# Shaping a minibinder against YceD

A phenylalanine in a loop near the end of the target chain offers an aromatic ring to a site otherwise rich in leucines and charged side chains. The target is the large ribosomal RNA subunit accumulation protein YceD from a Gammaproteobacteria bacterium, and its partner is an 89-residue minibinder. Every structure and every effect on binding described here comes from computation, not experiment.

Target sequence: MSSQLPLRINPRRLAEQQARLRDTLPLARLKRLGRLLMTSDGLTASSGTVYVSLSFGHNAGGLTVVAGEIRTRLEMECQRCLRPYMQSIDRRFELVLARGEVEAERLLSEYEVLELGDTDIFSQDLIEDELLLSMPLIPAHADAALCEKVKPARQTAHANVVNAAGDTPPARNPFSVLKNFKTS

Starting binder: QREIEEFELRFYRNGRLVFRGIFVRPKRSKSRRAKERFEEALEILKEYGLDSLVDFFEENEEEIIKFGGMPLSPEPDDEEGEEIIEIIQ

Predicted starting complex, target first:
């Protein structure tokens, strides 16, 4: 029996109940994914709908499993022609729950793994993660004939080099080394 | 230290923006697909002739592989000159 998707879920408890959840949510609720979307009018596209189906249970080996399907359409920039297009996503996945890093590493050799104890998670985080992991690295029209070869919408050189020396304190470098390299 | 949740990478050649990508960290950053996605990204960078970015990605694989994301607008450029990689959080 399917039920709506709560904002917070306990996947292990849902698996004990063999729960099935089916719902829709507004695309606008997925803030991290929204950073990657494009609109034709320059505003973040936020009007789409995400369809979600999740099943919780155990596999034959007794491992706790979350299986799901996520369907949506995303407005993205085609990397072949640099024009907007609608990317259809139909992500199907199965995650095995692991307790702690050691079990997660061991299970990763055979399964996709969600490291999770007995706590609740935001259901949106689970959905958003799977979408982020399923996005094409090079979004493009499915058929090159659908592309229009026009000049890119982006400006010429502008470098953020607006080089705003002195506009804020230095942020921490995430890679501990900001590589300044030059062509030899 | 606090984990980085997202960053924007910009690559310039002679002051011209040649590549921009936004990378967002999934909460489950370990994935059987992580290495595959990283290798796919390298192939794309090589295809567009962005060898300096390929080197940068390879040198920083351990950190970059934790992210999902995509190039927003790679633009091939065969000019030579000064190259700058900028990371924006």

Each round alters the parent, the best design so far, and changes are carried forward only if they improve on it.

## Binder strands and the basic loop

Problem: Is the predicted effect of S73E on affinity positive, negative or null?

Solution: Null. Binder Ser73, in the third strand, hydrogen-bonds to target Glu77 and, through its backbone, Gln79. Glutamate instead rests against Gln79 and forms a salt bridge with target Arg154 as the pose shifts. It also sits near the like-charged Glu77, so attraction and repulsion may cancel.

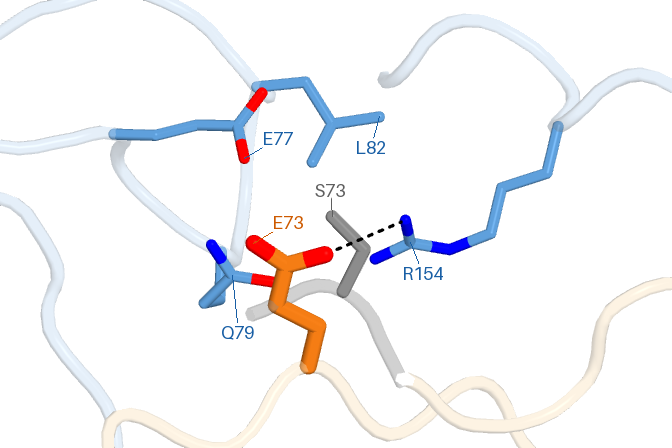
S73E, with the old side chain gray, the new one orange, and target Glu77, Gln79 and Arg154 blue. The close-ups each come from a single predicted structure, whose polar contacts are dashed; only those that persist from model to model count as bonds in the text.

Problem: Is the S52L+E86W variant expected to keep, gain or lose binding?

Solution: Likely to keep it. Binder positions 52, in the second helix, and 86, in the fourth strand, have no lasting target contact before or after. The pose moves, but neither larger hydrophobic side chain finds a partner.

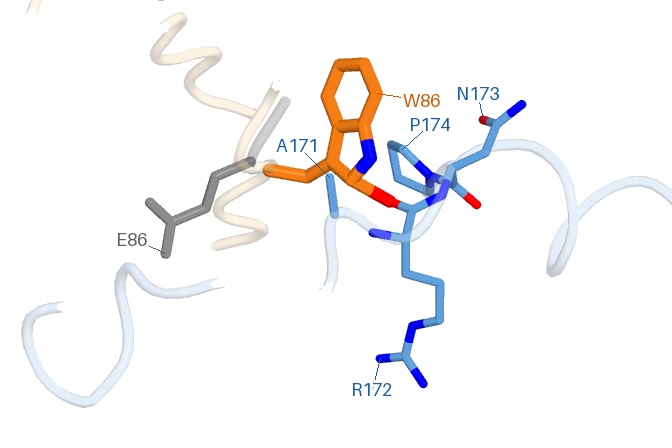
E86W near target Arg172, Asn173 and Pro174, with the old binder overlaid on the new pose.

Problem: Does K27Y compromise predicted binding relative to the parent?

Solution: No, it matches it. Lys27, in the binder's basic loop, forms a salt bridge with target Asp125. Tyrosine gives that up but lies against target Arg32 and Asp125, retaining the backbone hydrogen bond to target Asp129. The positive charge appears dispensable.

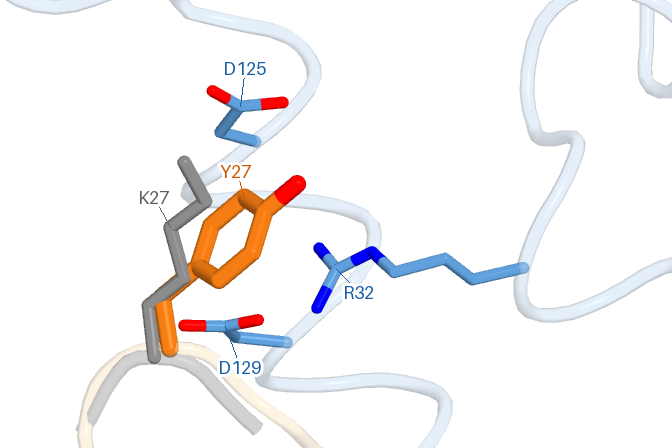
K27Y with target Arg32, Asp125 and Asp129.

Problem: True or false: E86K is predicted to outperform the parent in binding.

Solution: False, the two would tie. Lysine at binder position 86 engages the target no more than glutamate or tryptophan does, which probably explains the tolerance.

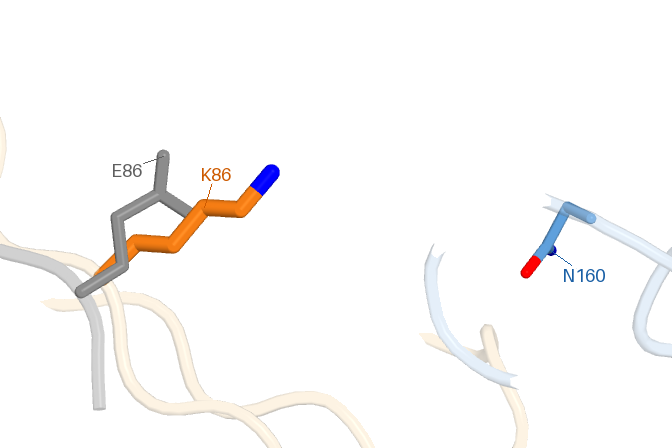
E86K with target Asn160.

## Around target Phe175 and Leu36

Problem: Is Q1E+N60A predicted to make the binder stickier toward the target?

Solution: No, likely unchanged. Glutamate at the binder's previously unengaged N-terminus only grazes target Arg172. In the second helix, alanine meets target Phe175 just as asparagine does, suggesting that this contact needs no amide.

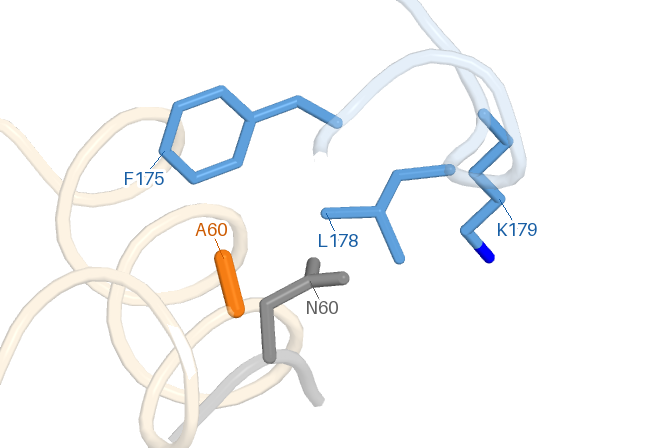
N60A with target Phe175, Leu178 and Lys179.

Problem: Is the computed effect of V24I+I64L on affinity positive, negative or null?

Solution: Positive, and large, so this variant becomes the parent. Binder Val24, in the second strand, nestles against target Arg32, Leu36 and Leu132. Isoleucine, one carbon larger, keeps these neighbours and also reaches target Arg35. In the second helix, binder Leu64 touches target Phe175 as Ile64 does, but with different branching.

As the pose shifts, binder Arg33 gains a backbone hydrogen bond to target Glu112, while binder Lys27 loses its salt bridge. A closer hydrophobic fit is a plausible cause, though neither change can be credited alone.

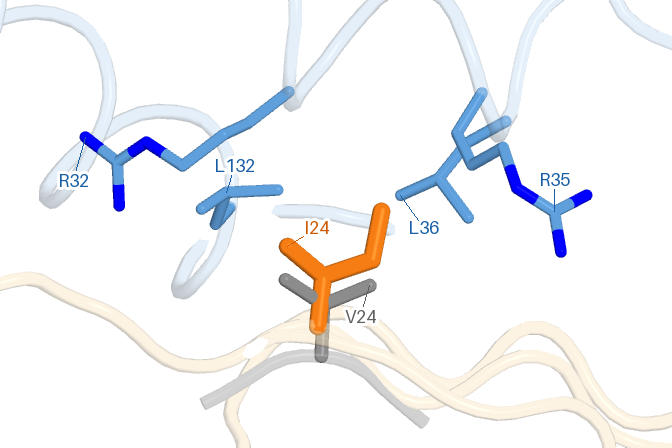
V24I with target Arg32, Arg35, Leu36 and Leu132.

Problem: Should we expect Q1H to keep, gain or lose binding?

Solution: Likely to lose binding, by a wide margin, so the parent stays. Neither glutamine nor histidine at the binder's N-terminus holds on to the target, and the contacts do not explain the drop.

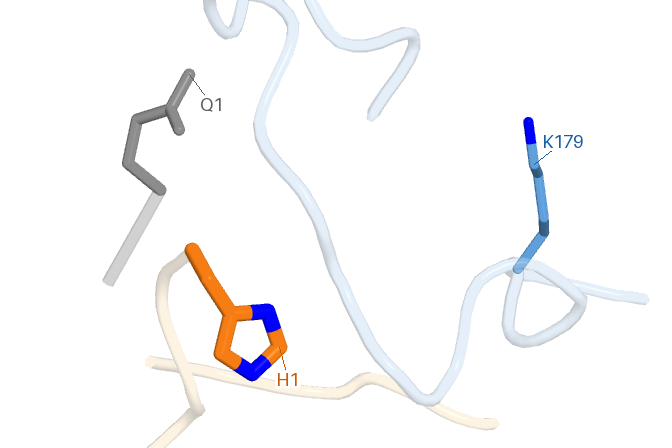
Q1H with target Lys179.

Problem: Does P71K compromise modelled binding relative to the parent?

Solution: No, it's an improvement, and it is carried forward. Binder Pro71, in the third strand, rests against target Leu36 and Pro139. Lysine preserves both contacts and adds hydrogen bonds to the target backbone at Leu36 and Met38. The benefit may come from combining a hydrocarbon stem that packs with the ability to donate hydrogen bonds, which proline lacks.

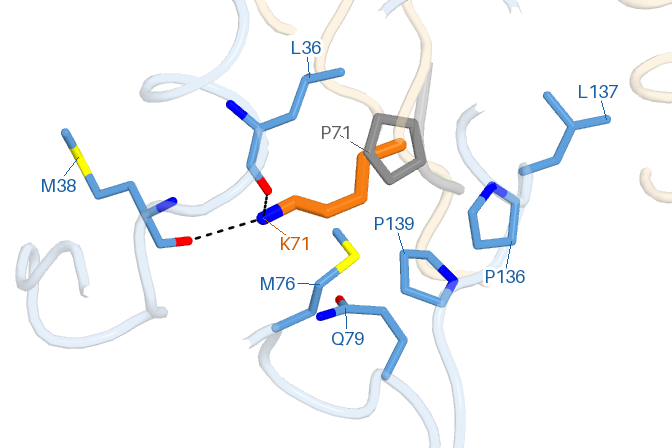
P71K with target Leu36, Met38 and Pro139.

## Target Arg154 and the rim of the site

Problem: True or false: R16K+E82D would outperform the parent in predicted binding.

Solution: False, they would tie. Both changes conserve charge, one in the binder's second strand and one in a loop, and neither position steadily touches the target before or after.

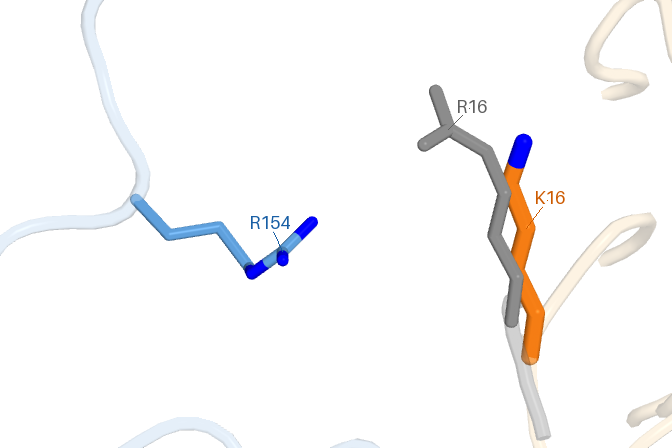
R16K with target Arg154.

Problem: Is E83K expected to make the binder stickier?

Solution: No, likely unchanged. This position in the binder's fourth strand has no regular target partner with either charge, so the reversal presumably has little to act on.

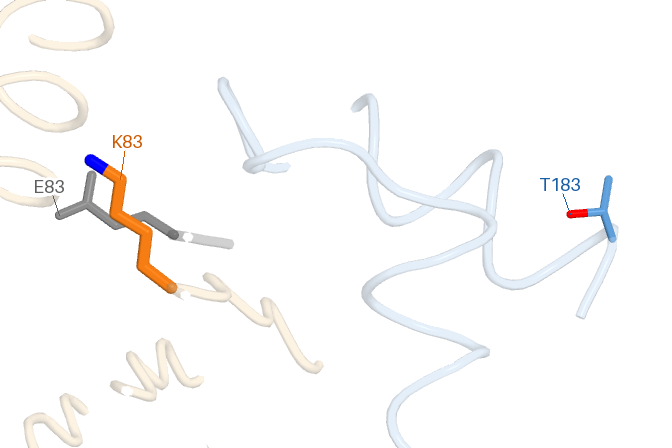
E83K with target Thr183.

Problem: Is the modelled effect of S29W on affinity positive, negative or null?

Solution: Null. Neither serine nor tryptophan at this spot in the basic loop settles onto the target. Binder Arg28 stops packing against target Glu112, and binder Ser31 loses its hydrogen bond to the same residue, apparently at little cost.

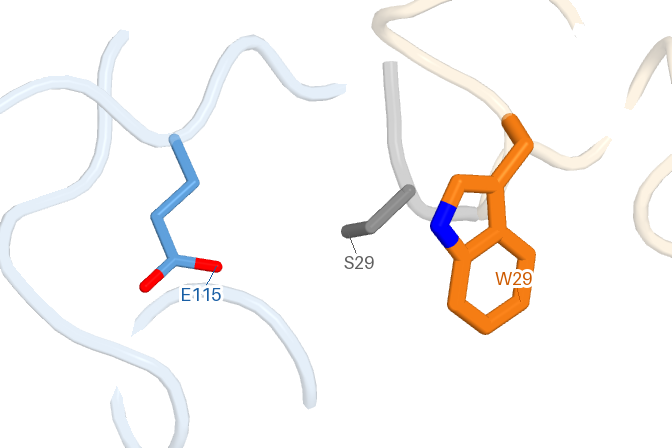
S29W with target Glu115.

Problem: Is R16E expected to keep, gain or lose binding?

Solution: Likely to keep it. Unlike the original arginine, binder Glu16 leans on target Arg154, and elsewhere binder Lys30 gains a salt bridge with target Glu101. Such pairings may yield little where water competes for the charges.

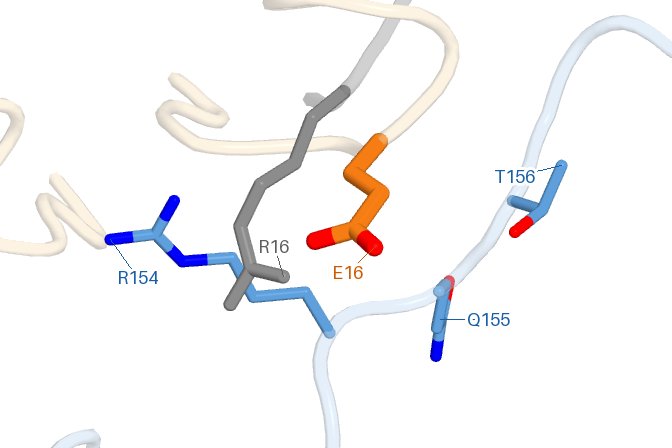
R16E with target Arg154, Gln155 and Thr156.

Problem: Does L17A compromise computed binding?

Solution: No, it matches the parent. Binder Leu17, in the second strand, merely brushes target Arg154. Alanine loses that touch, which probably contributes little.

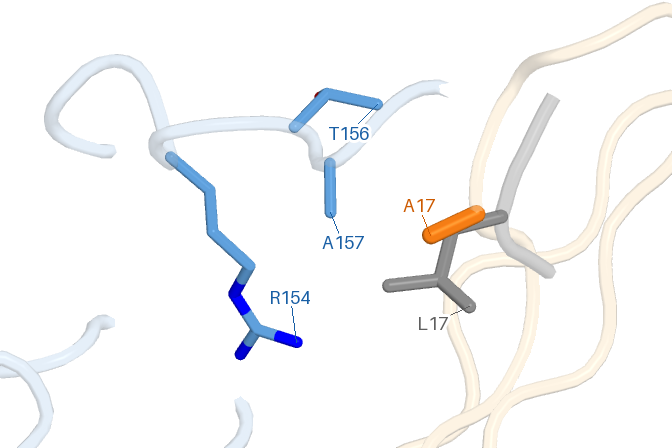
L17A with target Arg154, Thr156 and Ala157.

Problem: True or false: E59D is predicted to bind better than the parent.

Solution: False, the two would be level. The change shortens an acidic side chain in the binder's second helix, which makes no persistent target contact at either length.

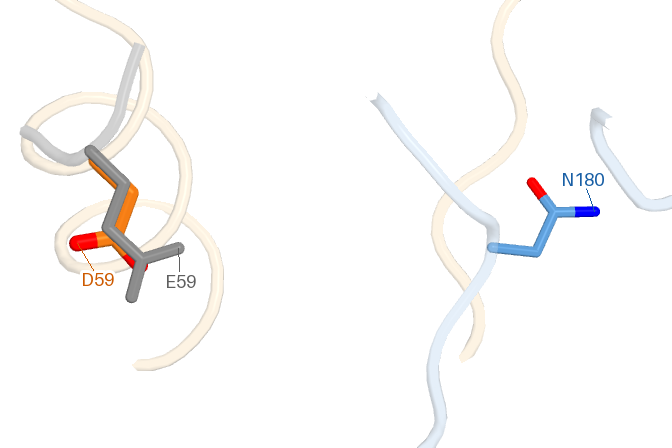
E59D with target Asn180.

Problem: Is E75R predicted to make the binder stickier?

Solution: No, likely unchanged. Binder Glu75, in a loop, forms salt bridges with target Lys151 and Arg154. Arginine trades them for a hydrogen bond to the backbone of target Gln79. Either that bond compensates or the bridges are worth less than they look.

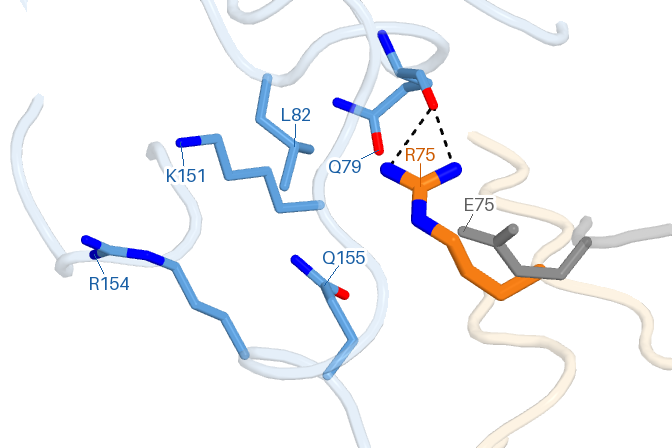
E75R with target Gln79, Lys151 and Arg154.

## Target Leu133 and the acidic patch

Problem: Is the predicted effect of G68D+I85Y on affinity positive, negative or null?

Solution: Negative, so neither change is kept. Binder Gly68, in a loop, skims target Leu132 and Leu133, whereas aspartate presses against Leu133. In the fourth strand, binder Tyr85 reaches target Pro174, a contact Ile85 lacks.

The pose shifts, separating binder Ile24 from target Arg35 and breaking the salt bridge between binder Arg28 and target Glu112. Placing a charge against leucine may be costly, but this round cannot separate the two changes.

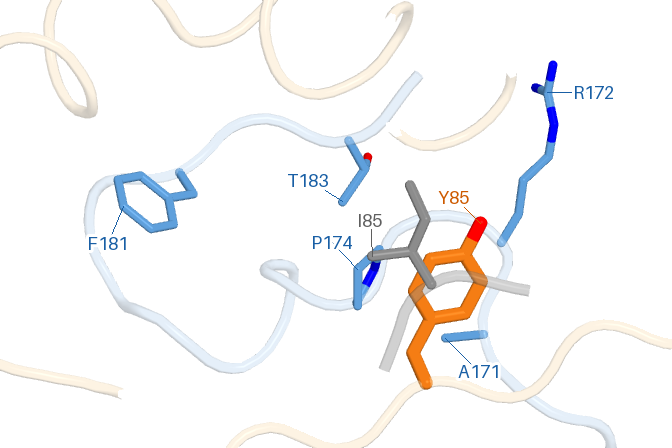
I85Y with target Arg172, Pro174 and Phe181.

Problem: Would R37Y be expected to keep, gain or lose binding?

Solution: Likely to lose binding, so arginine stays. Binder Arg37, in the first helix, lies against target Leu133 and Leu137 and hydrogen-bonds to the target backbone at Leu133 and Met135. Tyrosine retains all this and adds a bond to the backbone of target Ser134.

Binder Arg28 loses its packing against target Glu112, but S29W tolerates that same loss. The contacts therefore leave the result unexplained, although arginine's charge or flexibility may matter.

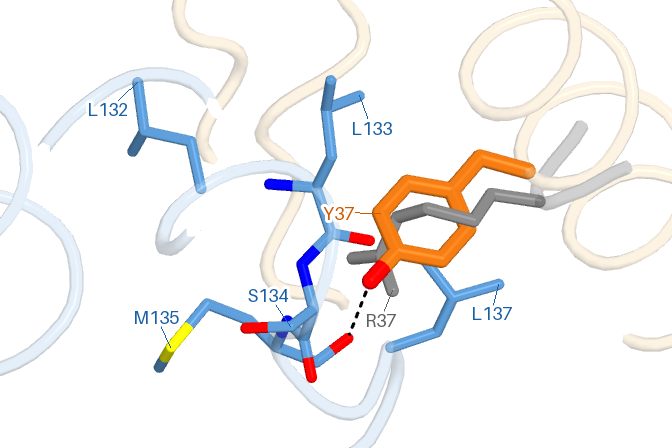
R37Y with target Leu133, Ser134, Met135 and Leu137.

Problem: Does K30R+S73N compromise predicted binding relative to the parent?

Solution: Yes, severely, and the parent stands. In the basic loop, binder Lys30 pairs with target Glu105, while arginine bridges to target Glu101 and Glu115 and touches Leu108. Binder position 73 still hydrogen-bonds to target Gln79, now through its backbone.

The pose moves, and binder Arg33 loses its backbone bond to target Glu112 and its packing against target Leu133. This disturbance may outweigh the new salt bridges, though either change could be responsible.

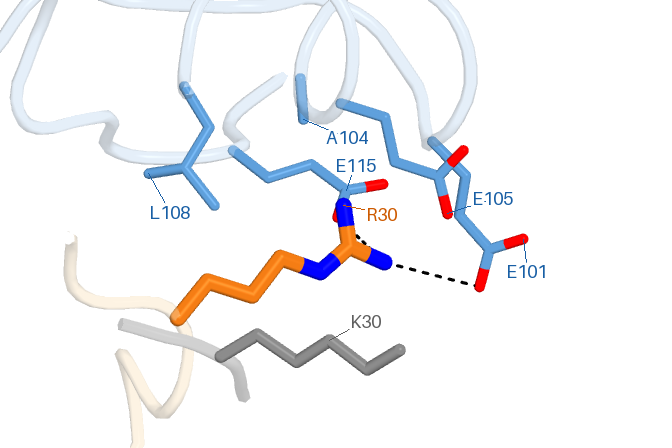
K30R with target Glu101, Glu105, Leu108 and Glu115.

## The whole interface

The best design carries V24I+I64L+P71K and is predicted to bind far better than the start, with a confidently modelled interface.

Final binder: QREIEEFELRFYRNGRLVFRGIFIRPKRSKSRRAKERFEEALEILKEYGLDSLVDFFEENEEELIKFGGMKLSPEPDDEEGEEIIEIIQ

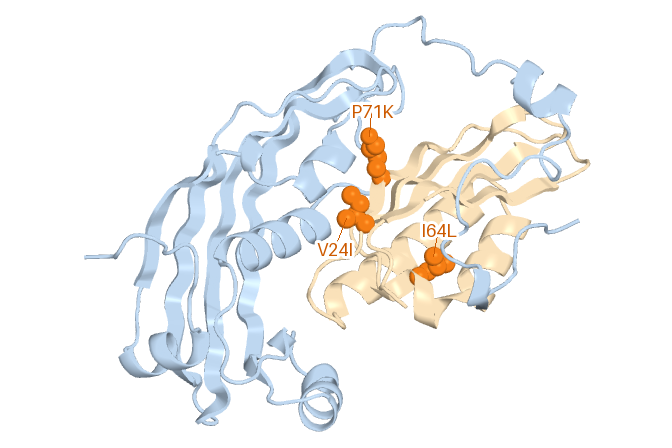
The final complex, with the target pale blue, the binder pale orange and the side chains changed by V24I+I64L+P71K as orange spheres.

The predictions favor well-fitted aliphatic side chains at binder positions 24 and 64, tested only as a pair: isoleucine against target Leu36 and Leu132, and leucine against target Phe175, which binder Phe7 and Ile87 also flank. At binder position 71 they favor lysine, which both packs and hydrogen-bonds to the target backbone, and at position 37, arginine over tyrosine. Basic binder residues Arg28 and Lys30 complement target Glu112, Glu130 and Glu105, though no round isolates their contribution.

The predictions argue against Q1H and against G68D+I85Y and K30R+S73N, pairs that both disturb contacts with target Glu112. Extra bulk or reversed charges along the rim bring no predicted gain.